# Reviewing a minibinder for a Bacillaceae DUF402 domain-containing protein

A tryptophan on a β-strand marks the binding site of the target, a DUF402 domain-containing protein from Bacillaceae. The site also takes in a largely hydrophobic helix face and a cluster of acidic side chains.

Target sequence: MVQLTEPLIVQYDKKEVCIANEGYSWLQQFPADKHHSVTTMFDEEGNIIQWYIDICLSNGCEDGKPWMDDLYLDIILFPTGKIIIKDTDELEDAYKSGIIHKELYDLAWKEVNRVNRMLCAGDFPLVRLASEHKTQLMGLLK

Starting minibinder, 92 residues: QFMILALIHFKKDPDDPNKIKLRFKILDDNGDAKEIEFDFDFDINIPELIQEFKEIEKKPKVRRYPFGNFGGKILFAAFRPLYKILKKQFKQ

Modelled complex:
């Protein structure tokens, strides 16, 4: 059991990854006309720990504050190039139970497959832009 | 620009191991910048976060993570990765 007063540690199979601790940063990108958003997790030295990619129907903003219409699936990309697709059981259960219908189910998988191909090809722009966007935000509000 | 950017910086409370400060810098799609600070108490805000997200998950269609009222301050979309990670740890 993870102690919630300690650094946030995620277990992937038999390995533990710290994703939040003193001096860590998360950069989040919410592209309004896309079916995903990206959280890039940086350690205290600015090294990328992982990219956490949410799959969604849409992103939006209200009073400068992002919102998301979630479609269950997540993709995790590691600096090694390893990719994990998560929460497929949640999407399958929602579809099986009738909570979502075929068009949204297909959209979620279509987007996961599209992003996965772009990640494998090194062509996903938000992954490449994460450090630049972090630097941009660090320079604001000074 | 049709992209919102948020940067969340984590800083531990040196006097309370159960607390962490989150500082958000947000650049909206108009180019306007805002800064928000949120004090996160693990004993209070983790159960609150989990409960709020569970209520969203009960909705019969698309789960919208709005800019919500997590202590009157936050950014449910920004907390989705945290919730998804913690949700796994709170399933028995």
């Amino acid at each position: 059991m993870v102690q919630l007063t300690e650094p946030l540690i995620v277990q992937y199979d038999k390995k533990e990854v710290c994703i939040a601790n003193e001096g860590y940063s998360w950069l989040q990108q919410f592209p309004a006309d896309k079916h995903h958003s990206v959280t890039t997790m940086f350690d205290e030295e600015g090294n990328i720990i992982q990219w956490y990619i949410d799959i969604c129907l849409s992103n939006g903003c209200e009073d400068g504050k992002p919102w998301m219409d979630d479609l269950y699936l997540d993709i995790i990309l590691f600096p090694t190039g390893k990719i994990i697709i998560k929460d497929t059981d949640e999407l399958e259960d929602a579809y099986k139970s009738g909570i979502i219908h075929k068009e949204l189910y297909d959209l979620a998988w279509k987007e996961v497959n599209r992003v996965n191909r772009m990640l494998c090809a090194g062509d996903f722009p938000l992954v490449r832009l994460a450090s630049e966007h972090k630097t941009q935000l660090m320079g604001l509000l000074k | 620009q049709f992209m919102i950017l948020a940067l969340i910086h984590f800083k531990k409370d040196p006097d309370d191991p159960n607390k962490i400060k989150l500082r958000f810098k947000i650049l909206d799609d108009n180019g306007d910048a805002k800064e928000i600070e949120f004090d996160f108490d693990f004993d209070i805000n983790i159960p609150e976060l989990i409960q709020e997200f569970k209520e969203i998950e009960k909705k019969p269609k698309v789960r919208r993570y709005p800019f919500g009222n997590f202590g009157g301050k936050i950014l449910f979309a920004a907390f989705r990765p945290l919730y998804k990670i913690l949700k796994k740890q709170f399933k028995q």

The binder's first strand forms backbone hydrogen bonds along the target strand carrying that tryptophan, W26. Its second helix brings R80 and K84 to the acidic cluster of target D54, D70, D74, D87 and E90. Every structure here is a prediction, and every outcome is computed from the modelled interface rather than measured. Each round applies its swaps to the working design, the best one so far.

## Round 1: M3->L + A6->L + K12->R + K59->I

Predicted affinity is lower with these swaps, so the starting design stays. On the first strand, L3 and L6 both reach target F30, but L3 loses methionine's contact with target H133. R12 keeps a backbone hydrogen bond to target E22 while its side chain turns to target E6, and I59 has no lasting partner. The lost H133 contact may matter, though no swap is isolated.

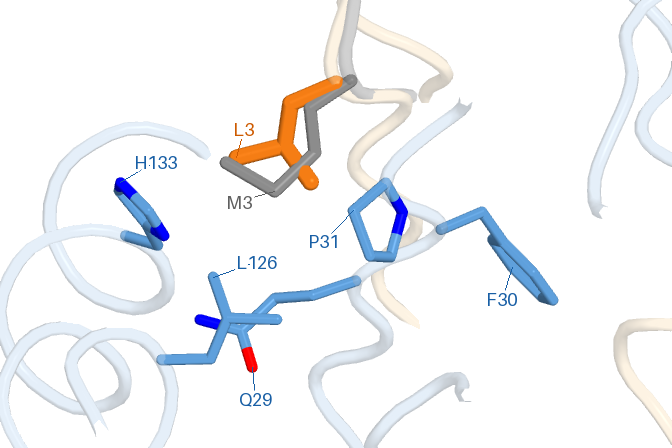
M3->L near target Q29, F30, P31, L126 and H133, with the old side chain gray, the new one orange and target residues blue. Here and below, any dashes link polar atoms that lie close in one sampled model; the text goes by what most predictions agree on, which may be fewer bonds.

## Round 2: P60->A

This swap is predicted to weaken binding greatly and is dropped. Proline and alanine alike only graze target I99 from a binder loop, so the contacts do not explain the loss. Proline's rigid backbone may help shape the loop.

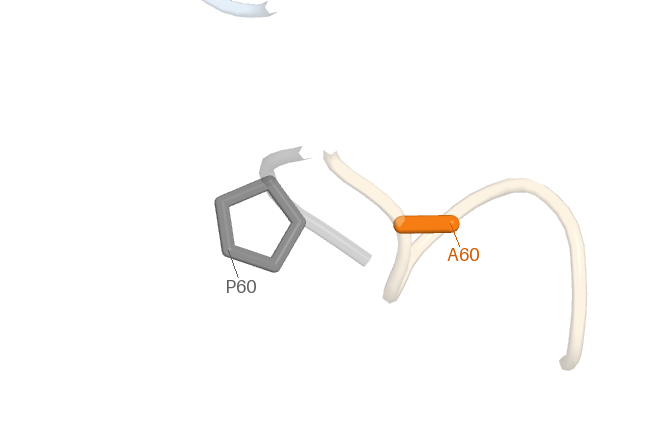
P60->A, with the old binder laid onto the new pose and no target residue close enough to draw.

## Round 3: L5->I

The isoleucine variant underperforms badly in silico, and leucine stays. On the first strand, L5 rests against target Q29, H133 and L137, whereas I5 keeps the helix residues but loses Q29. The two side chains are the same size, which suggests that branching next to the backbone fits this spot poorly.

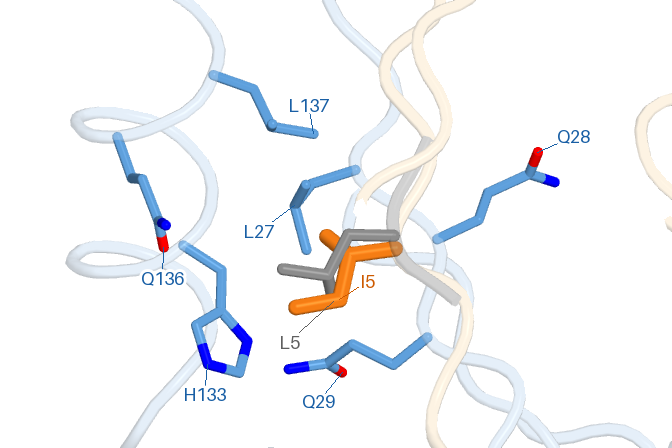
L5->I among target residues including Q29, H133 and L137.

## Round 4: I4->R + F10->T + K11->G + A33->I

This variant is expected to be a much weaker binder and is set aside. T10 keeps the strand's backbone hydrogen bonds but gives up the phenyl ring's fit against target A20, Y24 and W26, a plausible cost. R4 trades target P66 for G60, and I33 moves from target L141 to L140. Glycine at 11 may also loosen the strand.

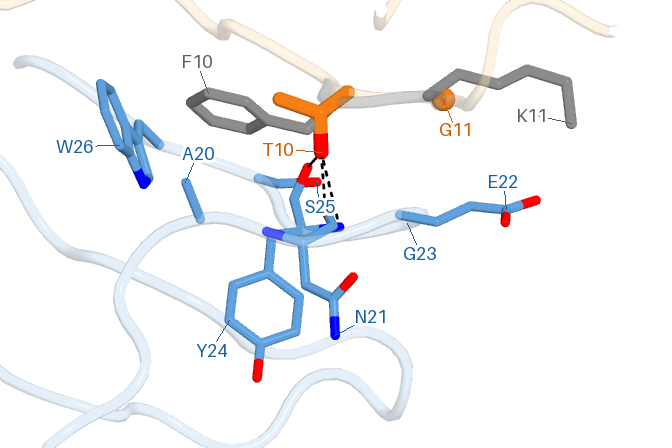
F10->T and K11->G beside the target segment from A20 to W26.

## Round 5: R63->Q + L75->Q + K87->R + F90->L

Together these swaps lower predicted affinity, and none is kept. In the binder loop, Q63 loses arginine's backbone hydrogen bond with target D70 and its contact with Y72. R87 preserves the salt bridge to target E90, L90 meets target V2 in place of L4, and position 75 stays off the interface. The loop's lost contacts are one possible cause.

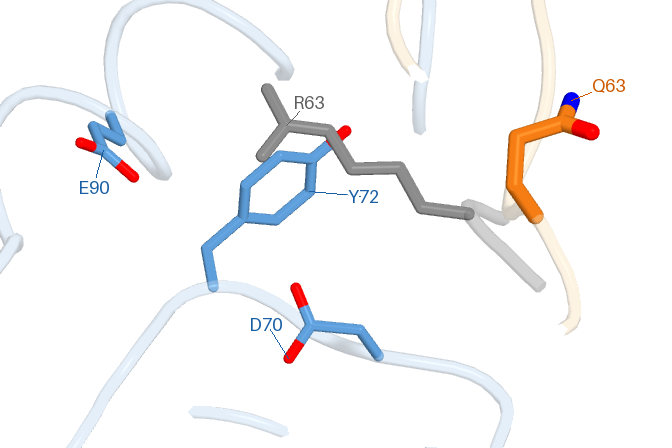
R63->Q with target D70, Y72 and E90.

## Round 6: K11->R

Predicted affinity is essentially unchanged, so lysine remains. On the first strand, K11 only brushes target E22, while R11 forms a salt bridge with it. Such a pair may gain little because water already solvates both charges well.

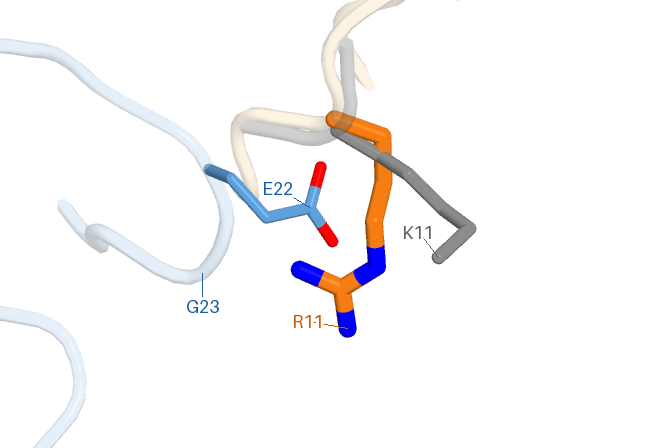
K11->R beside target E22 and G23.

## Round 7: I4->T + N18->K + K34->F + F67->S

This combination outperforms the start in silico and becomes the working design. T4, β-branched like isoleucine and so suited to a strand, keeps its contacts with target F30 and C61 but releases P66, which binder A77 now touches. On the third strand, F34 lies against target D63 and G64, where glycine leaves room for a flat ring.

S67 loses target K65, position 18 remains marginal, and binder K61 replaces R63 in bonding to the backbone of target D70. The gain cannot be assigned to any one swap.

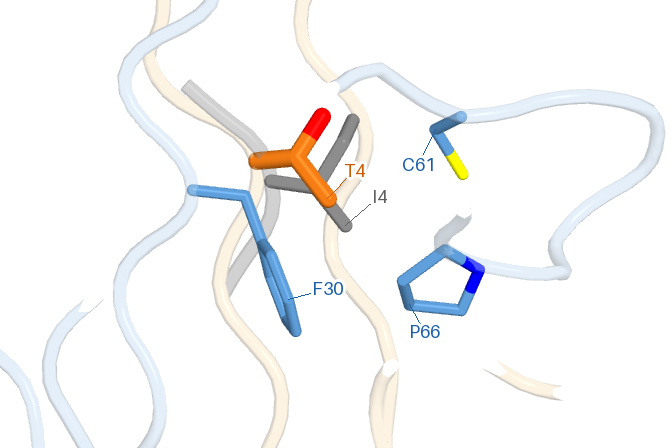
I4->T with target F30, C61 and P66.

## Round 8: K25->F + L27->N + P60->L + L86->E

Predicted affinity falls sharply, and the set is discarded. On the second strand, F25 loses lysine's hydrogen bond to the backbone of target L140, and polar N27 scarcely reaches target L137, leucine's hydrophobic partner. L60 meets target K65, E86 has no stable contact, and the whole binder shifts. As in round 2, removing P60 may contribute.

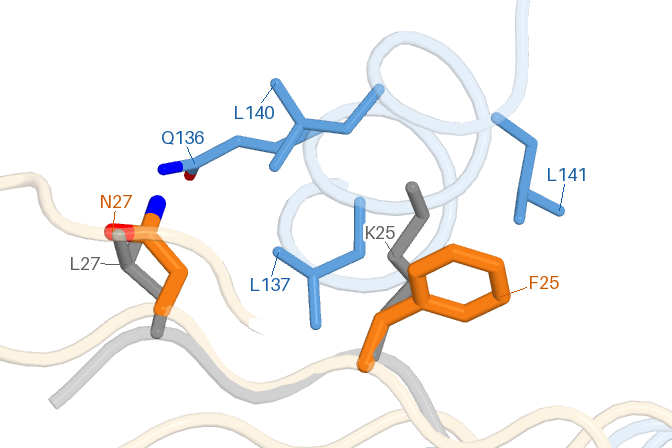
K25->F and L27->N near target Q136, L137, L140 and L141.

## Round 9: K88->H

The histidine variant performs about the same in silico and is not adopted. On the second helix, K88's salt bridges to target D87 and E90 give way to a hydrogen bond with D87. Binder R63 meanwhile engages target D70 again, so the lost bridges may be either dispensable or compensated.

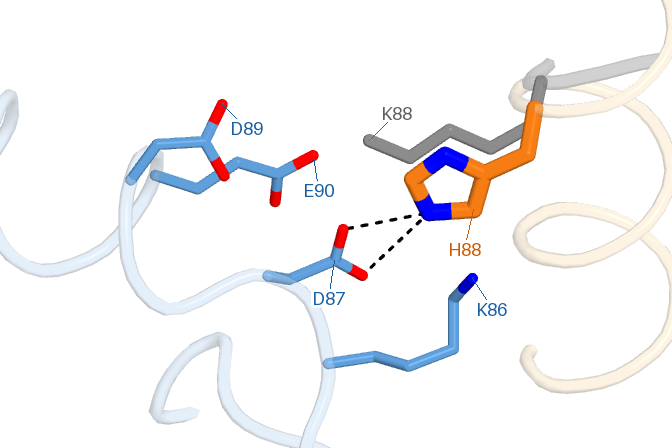
K88->H near target K86, D87, D89 and E90.

## Round 10: F34->R + A77->Q + K87->E + Q89->H

These swaps are predicted to weaken binding and are left behind. On the second helix, the larger Q77 keeps target P66 and W67 but loses F30 and M68. E87 puts a negative charge beside target E90, where lysine makes a salt bridge. H89 drops the hydrogen bond to target I9, and R34 loses target D63. Both crowding and repulsion could contribute.

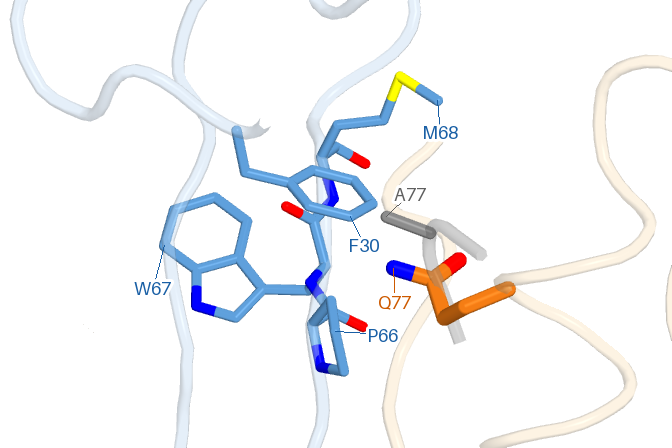
A77->Q with target F30, P66, W67 and M68.

## Round 11: I8->M

Methionine leaves predicted affinity about level, and I8 stays. Both residues lie against target W26 and hydrogen-bond to its backbone. This strand position appears to accept either hydrophobic shape.

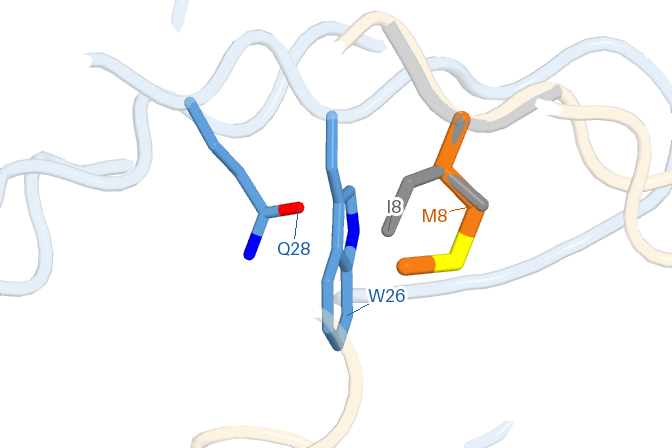
I8->M beside target W26 and Q28.

## Round 12: H9->P + K11->R + P66->A + R80->K

A far weaker binder is expected from this set, which is rejected. P9 loses histidine's contacts with target G23 and S25, binder residues 9 to 11 engage the target's N-terminus, and binder L7 and I8 lose their side-chain contacts with target L27 and W26. Proline lacks a backbone NH and probably distorts the strand. K80 leaves target M68 but forms salt bridges with D54 and D70, while A66 only skims target W67.

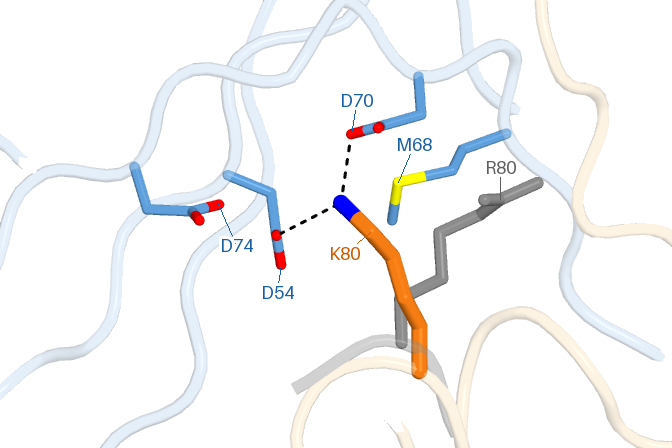
R80->K among target D54, M68, D70 and D74.

## Round 13: E57->L

Leucine underperforms in silico and is not kept. On the first helix, E57 sits close to the like charges of target D70 and E90, but it also touches target Y72 and makes a backbone hydrogen bond with it. L57 has no stable contact at all. Losing Y72 seems to outweigh any relief from repulsion.

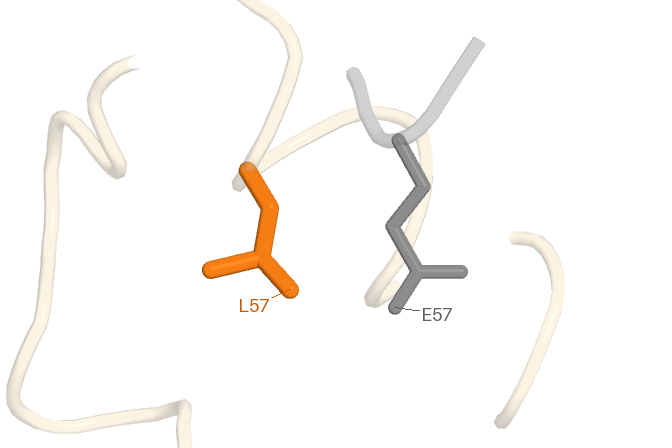
E57->L, with the old binder superposed on the new pose and no target residue near enough to show.

## Round 14: F42->Y + E57->D + F70->H + K84->R

Predicted affinity is lower, so the working design stands. The shorter D57 retains the negative charge yet loses target Y72, and Y42 loses target E6. R84 still bonds to the backbone of target Y72 but exchanges a salt bridge with D74 for ones with D87 and E90. Binder position 70 stays out of contact. The change at 57 echoes round 13, though it is not isolated here.

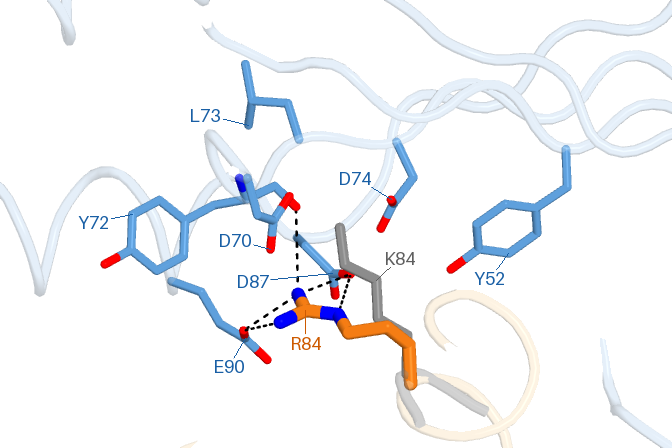
K84->R with target residues including Y72, D74, D87 and E90.

## Round 15: T4->S + I26->M + F70->L + Q89->N

This group is predicted to weaken binding and goes no further. S4 holds target F30 but loses C61, and N89 no longer hydrogen-bonds to the backbone of target I9. Binder positions 26 and 70 make little or no contact before or after. The shorter side chains at 4 and 89 may simply lack reach.

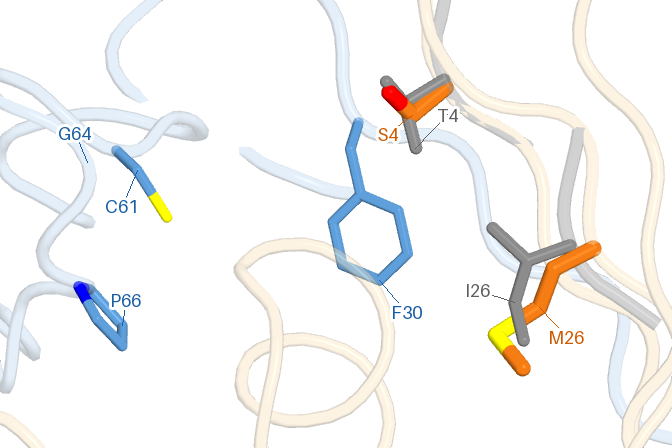
T4->S and I26->M with target F30, C61, G64 and P66.

## Round 16: E57->Q

Predicted affinity is higher with glutamine, which joins the working design. Q57 keeps both of glutamate's interactions with target Y72 and replaces the like-charge encounter with a hydrogen bond to target D70. The likely advantage is that glutamine sheds the charge while keeping length and polarity, which neither leucine nor aspartate does.

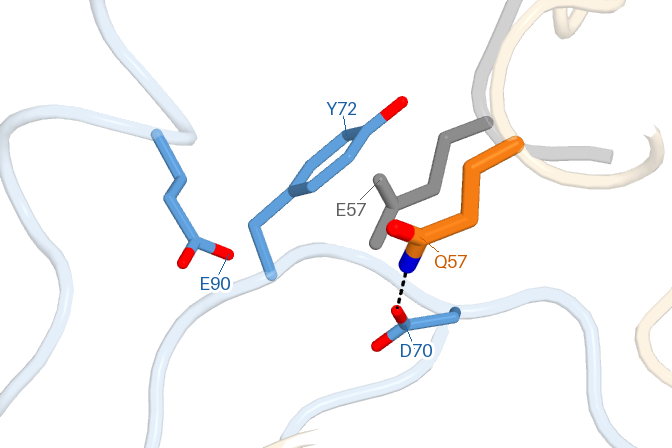
E57->Q beside target D70, Y72 and E90.

## Round 17: T4->P + F10->W + E35->L + A77->K

This variant underperforms by a wide margin in silico and is dropped. K77 forms a salt bridge with target D69 but abandons alanine's seat among target F30, P66, W67 and M68, along with its backbone hydrogen bond to P66. P4 loses target C61, W10 keeps phenylalanine's partners, and L35 hardly meets the target. As in round 10, position 77 may lack room for a long side chain.

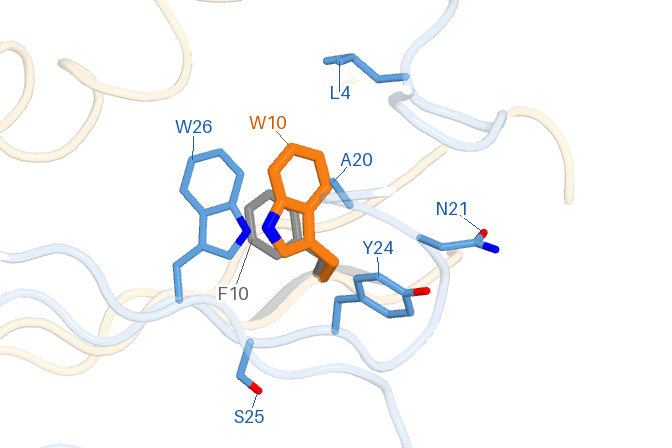
F10->W near target residues including A20, Y24 and W26.

## The resulting design

The best design is that of round 16, carrying I4->T + N18->K + K34->F + E57->Q + F67->S. It is expected to bind more strongly than the start, and its interface is predicted with confidence.

Final sequence: QFMTLALIHFKKDPDDPKKIKLRFKILDDNGDAFEIEFDFDFDINIPELIQEFKEIQKKPKVRRYPSGNFGGKILFAAFRPLYKILKKQFKQ

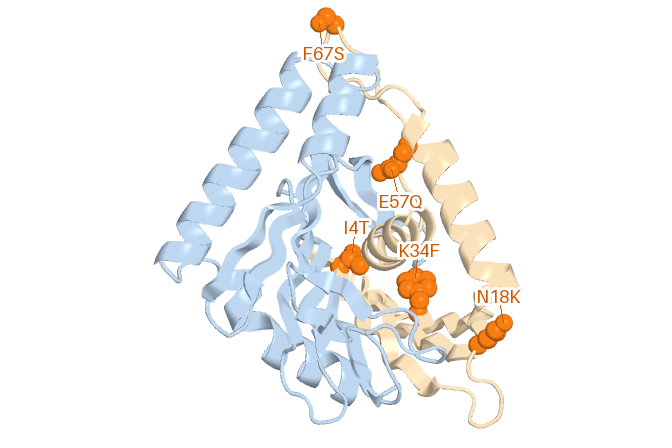
The final complex, with the target pale blue, the binder pale orange and side chains that differ from the start as orange spheres.

## What this target wants from a binder

The predictions favor a regular first strand paired with target G23 to F30. Along it, they prefer leucine to isoleucine at binder position 5 and accept isoleucine or methionine at 8. Combined swaps suggest, less firmly, keeping M3, a β-branched residue at 4, an aromatic ring at 10 against target W26, and hydrophobic L27 and F34 on the other strands.

At the acidic cluster, the best model places positive binder side chains at 80, 84 and 87, with neutral, polar glutamine at 57 reaching target D70 and Y72. Proline is favored at binder position 60, and small alanine appears to suit 77.

The predictions argue against leucine or an acid at binder position 57. On the evidence of combined swaps, it is also best to avoid proline in the first strand, long side chains at 77 and a negative charge facing target E90. An added salt bridge at the edge of the site, as at binder position 11, need not raise predicted affinity.